Mutating a nanobody against an alkyl sulfatase C-terminal domain protein

The surface this nanobody covers is mostly β-sheet, with a hydrophobic patch of isoleucine and methionine, clusters of acidic residues nearby, and a helical edge that exposes phenylalanine and leucine. It belongs to an alkyl sulfatase C-terminal domain-containing protein from Paraglaciecola. All structures and binding effects described here are computed, and none is measured.

Target sequence: MKRASFISIDDEDVDLILSFALEDEALGVRSLILMRTPKFESLVIEEERGVRVSLEGQETDEEDSMLVRVTLSSKDIEIATMTGIYKVDLSKVGKAELDSVYPFLQKMNFDNKFEISHA

Starting nanobody: QVQLVESGGGLVQPGGSLRLSCAASGSGRTTLIVGWYRQAPGKQRELVAHIILRDRIVYADSVKGRFTISRDNAKNTVYLQMNSLKPEDTAVYYCNERSLFYSEEPPYSISTYTSWGQGTQVTVSS

Numbering runs sequentially along each chain, without an antibody scheme. Mutations are always in the binder, and each mutant is made from and compared with the incumbent, the best design so far.

The first mutation is I52→W in CDR2, where isoleucine rests against target T37. Predicted binding is reduced. The nanobody docks differently, with the tryptophan against target F6, S19, A21 and S31, which suggests that the large ring fits poorly at the original site.

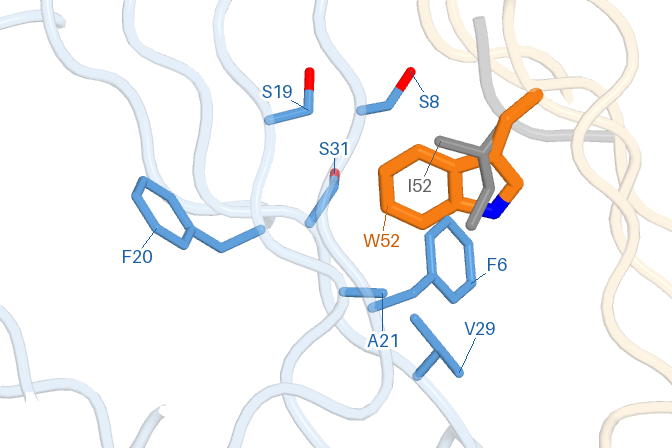
I52→W near target F6, S19, A21 and S31, with the binders overlaid, the old side chain gray, the new one orange and target residues blue. These views use one predicted model apiece and draw its polar contacts as dashes; a bond that most other predictions lack is treated as absent in the text.

R98→Y replaces a CDR3 arginine that forms salt bridges with target D10 and D15. The change is computed to be unfavorable. The binder shifts, and the tyrosine meets target I33 and E56 and hydrogen-bonds to target S54. A neutral ring probably cannot hold the loop at the aspartates.

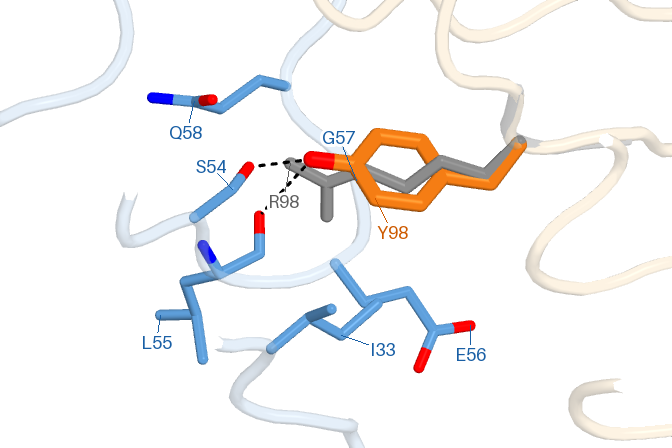
R98→Y with target I33, S54 and E56, the binders overlaid.

T30→G removes a CDR1 side chain that only grazes target S31, I33 and E56. The result is a predicted gain, and this mutant becomes the incumbent. Glycine itself contributes little contact, but binder R29 gains a salt bridge to target E56 and a hydrogen bond to the backbone of target V29. Binder Y102 also hydrogen-bonds to E56, although some packing is lost elsewhere. Glycine may let the loop bend so that its neighbors sit better.

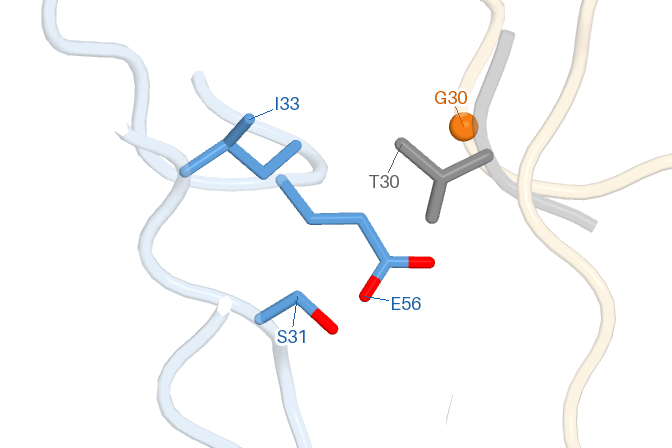
T30→G beside target S31, I33 and E56.

I52→R puts a long, charged side chain where isoleucine touches target T37. It is predicted to be severely damaging. No reliable docking emerges, so there are no contacts to interpret, though crowding or a partly buried charge is plausible.

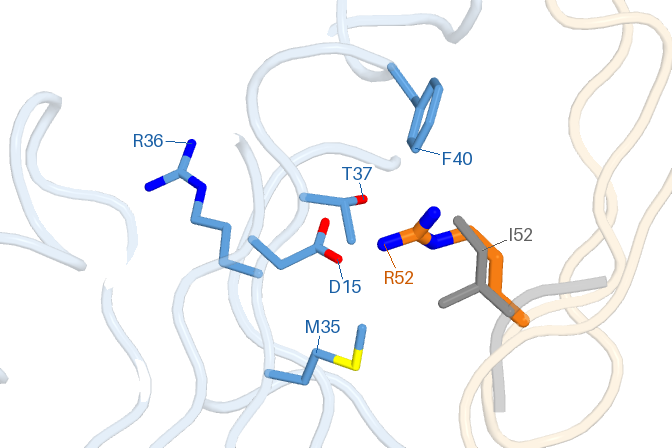
I52→R laid onto the incumbent's pose near target M35, T37 and F40.

L32→F enlarges a CDR1 residue that lies against target I33 and M35. Predicted binding is greatly reduced, and the binder cannot be placed with confidence. Both side chains are hydrophobic, so size or shape is the likelier problem.

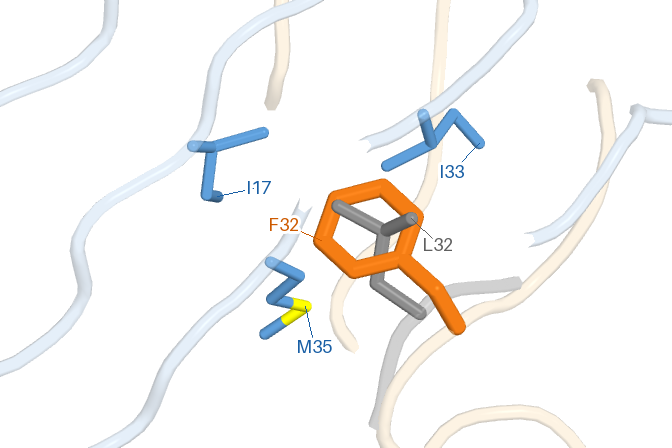
L32→F laid onto the incumbent's pose near target I17, I33 and M35.

I33→R changes the binder's own I33, which contacts target M35. It is predicted to be advantageous and joins G30 in the incumbent. The arginine forms salt bridges with target D13 and D15, while binder R98 adds contacts with target I17 and the E12 backbone. This position apparently reaches the acidic loop, where a charge pair is worth more than the old hydrophobic contact.

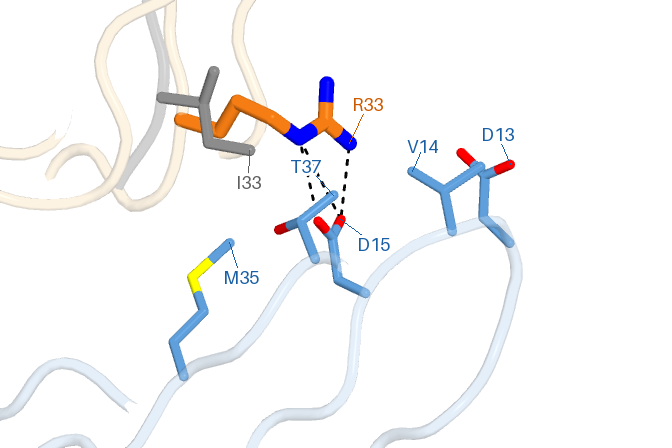
I33→R with target D13, D15 and M35.

R98→D reverses the charge of the arginine, which now engages target D10, E12, D15 and I17. A predicted loss follows. The new aspartate sits close to target D15, and binder R33 loses its bridge to target D13. Lost attraction and added repulsion probably both contribute.

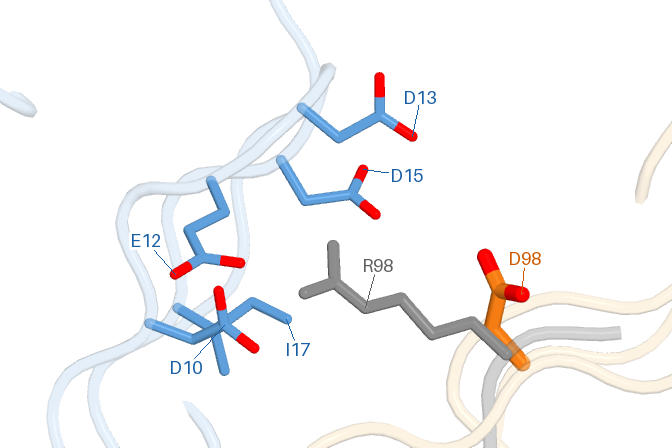
R98→D among target D10, E12, D13 and D15.

L100→D alters a CDR3 leucine in light contact with target S31 and I33. It is computed to be strongly unfavorable, and no dependable complex is found. Such faint contacts do not explain so large an effect, but a carboxylate may be costly beside a surface that is both hydrophobic and acidic.

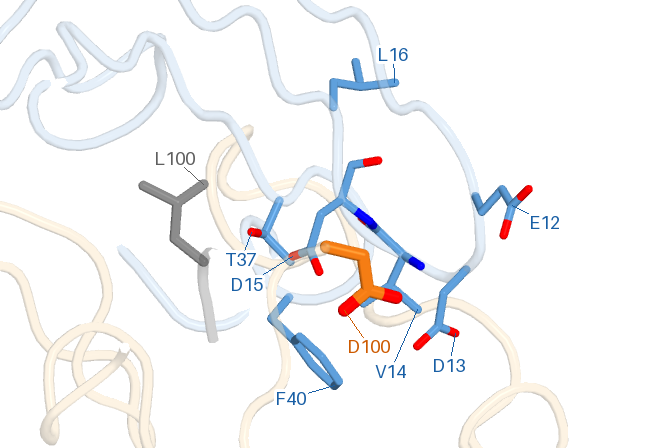
L100→D laid onto the incumbent's pose, with target E12, D13 and D15.

R33→S + L100→H replaces both the arginine paired with target D13 and D15 and the leucine skimming target S31 and I33. The predicted loss is large. In a shifted complex, serine finds no lasting partner, histidine just reaches target I17, and binder H50 leaves target F40. The missing salt bridges are a likely cause, but the two mutations' effects cannot be separated.

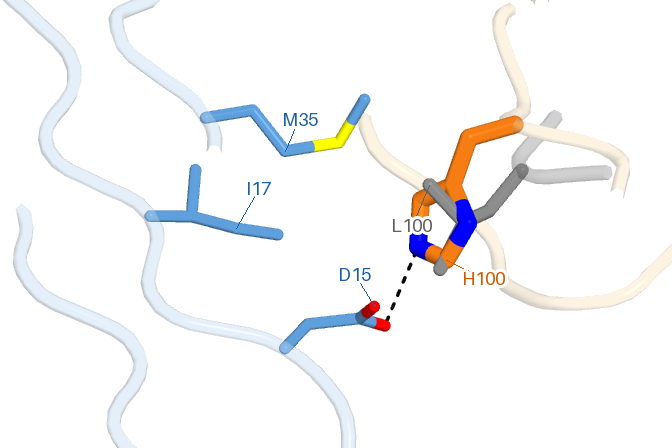
L100→H from the double mutant, with target D15, I17 and M35 and the binders overlaid.

R98→M keeps a long side chain but removes the charge facing target D10 and D15. Predicted binding falls sharply. The nanobody adopts another orientation, with methionine on target I33 and E56. Taken with the tyrosine and aspartate mutants, this points to positive charge as the important property here.

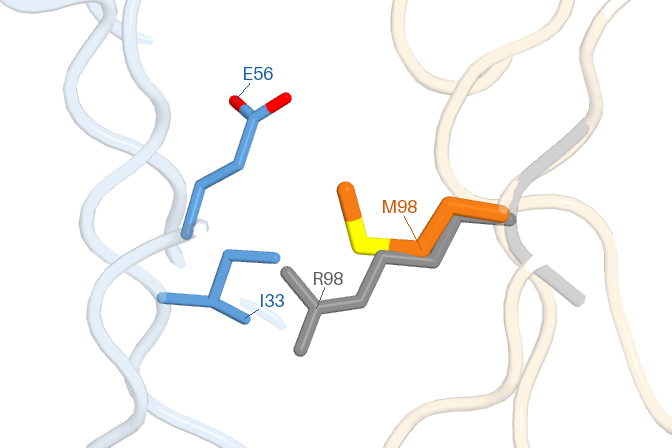
R98→M with target I33 and E56, the binders overlaid.

I110→T puts a smaller, polar residue where CDR3 covers target F6, S8 and A21. This is predicted to be damaging. Threonine keeps no stable contact, the binder moves, and salt bridges to target D13 and E48 disappear. The isoleucine's hydrophobic packing may help keep the wider interface aligned.

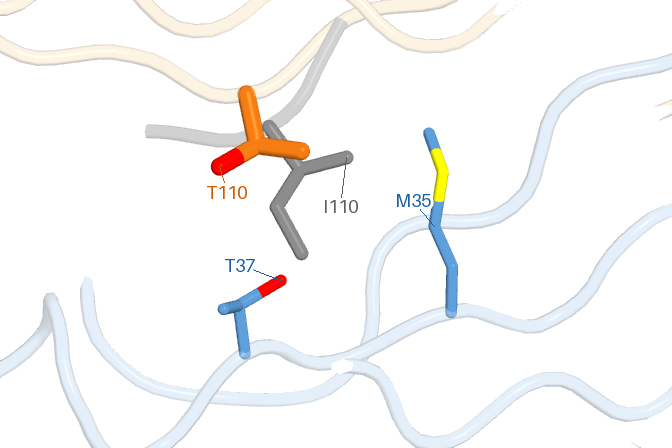
I110→T with target M35 and T37, the binders overlaid.

I52→Y replaces an isoleucine that, in this incumbent, leans on target M35. It is computed to be highly unfavorable, leaving the binding position uncertain. Like tryptophan and arginine, tyrosine is larger than isoleucine, so limited room is a reasonable shared explanation.

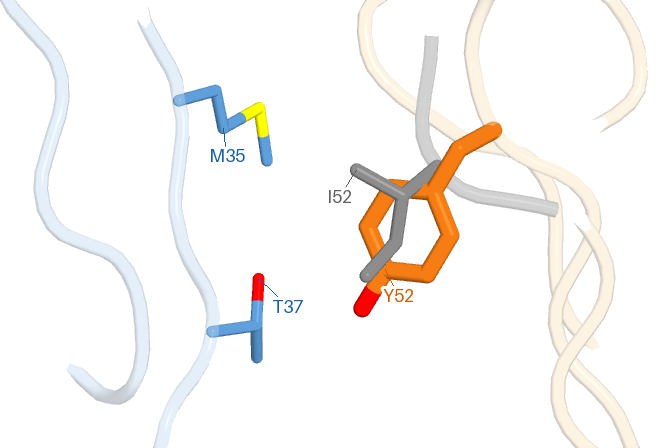
I52→Y laid onto the incumbent's pose beside target M35 and T37.

R56→L + R98→K changes two arginines. R56 in CDR2 touches target V44 and bridges to target E48, but lies near the like-charged target R52, while binder R98 holds target D10 and D15. Predicted binding is improved, and both mutations enter the incumbent. Leucine lies against target E48 and R52, lysine keeps both aspartate bridges, and binder D55 gains a salt bridge to target R52. Relief of repulsion around R52 could explain the gain, although neither mutation is tested alone.

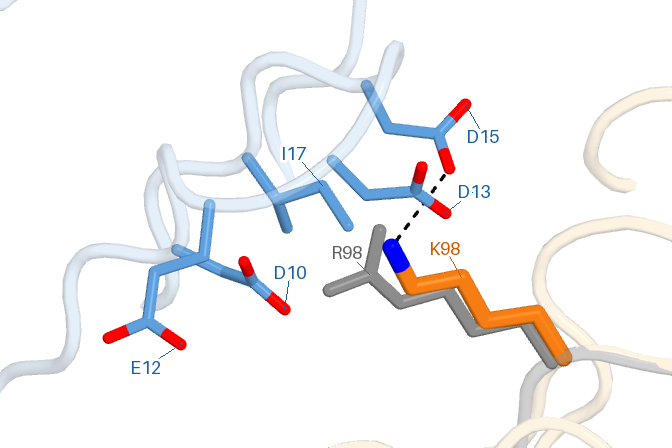
R98→K from the double mutant, with target D10, D15 and I17.

H50→N shrinks a CDR2 residue that sits against target F40. Predicted binding is essentially unchanged, and the incumbent stays. Asparagine hardly reaches the ring, but binder V58 now contacts it and may compensate.

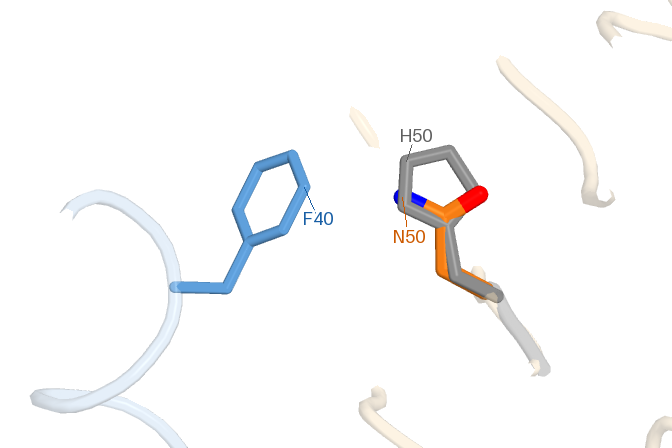
H50→N beside target F40.

L32→I + K98→R reshapes the leucine on target I33 and M35 and restores arginine where lysine pairs with target D10 and D15. The pair is predicted to be tolerated, with no clear gain, and is not carried forward. Isoleucine keeps only the M35 contact, arginine keeps both bridges, and a few contacts elsewhere lapse. Either positive residue seems to serve at position 98, unless the two mutations offset each other.

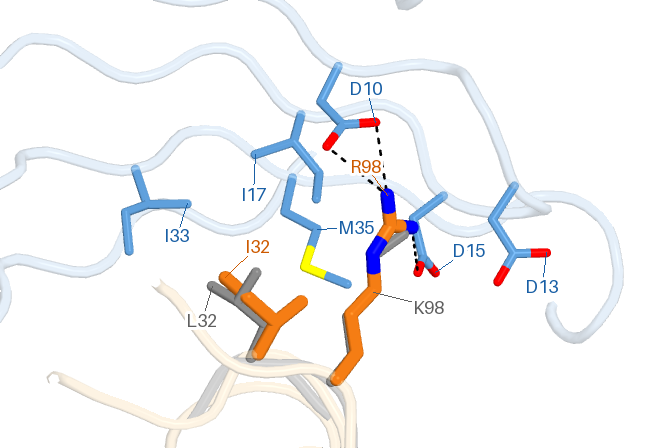
L32→I + K98→R with target D10, D15, I33 and M35.

I52→W + T112→K changes the isoleucine on target M35 and a CDR3 threonine hydrogen-bonded to target D10. The outcome is a large predicted loss. Tryptophan contacts target T37 and F40, while lysine touches target D10 and I17 and hydrogen-bonds to target S8. Binder I110 loses its backbone hydrogen bond to that serine, and binder R29 its packing against target E56. Bulk at position 52 is again suspect, but the lysine may share the blame.

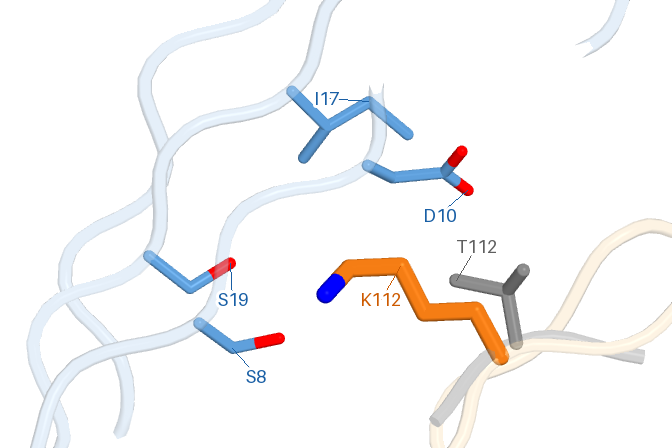
T112→K from the double mutant, with target S8, D10 and I17.

The best design overall is T30→G + I33→R + R56→L + R98→K. Its predicted binding is far better than that of the starting nanobody, and its interface is modelled with confidence.

Final nanobody: QVQLVESGGGLVQPGGSLRLSCAASGSGRGTLRVGWYRQAPGKQRELVAHIILRDLIVYADSVKGRFTISRDNAKNTVYLQMNSLKPEDTAVYYCNEKSLFYSEEPPYSISTYTSWGQGTQVTVSS

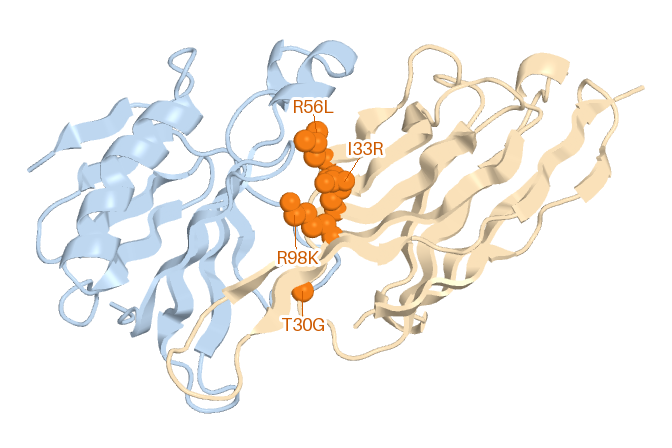
The final complex, with the target pale blue, the binder pale orange and side chains that differ from the start as orange spheres.

The predictions favor a binder that brings positive charge to the target's acidic cluster. That means lysine or arginine at position 98, facing target D10 and D15, and arginine at 33, also reaching D15. Over the hydrophobic patch at target I33 and M35, they favor medium-sized aliphatic side chains, as in binder L32, I52 and L100, with binder I110 doing similar work at target F6 and A21.

Around that core, the predictions favor glycine at 30, which appears to help binder R29 and Y102 engage target E56. They probably also favor an uncharged residue at 56 beside target R52, while position 50 accepts histidine or asparagine. The changes to avoid are bulkier residues at 32 or 52, an acid at 100, a small polar residue at 110, and loss of the positive charge at 98.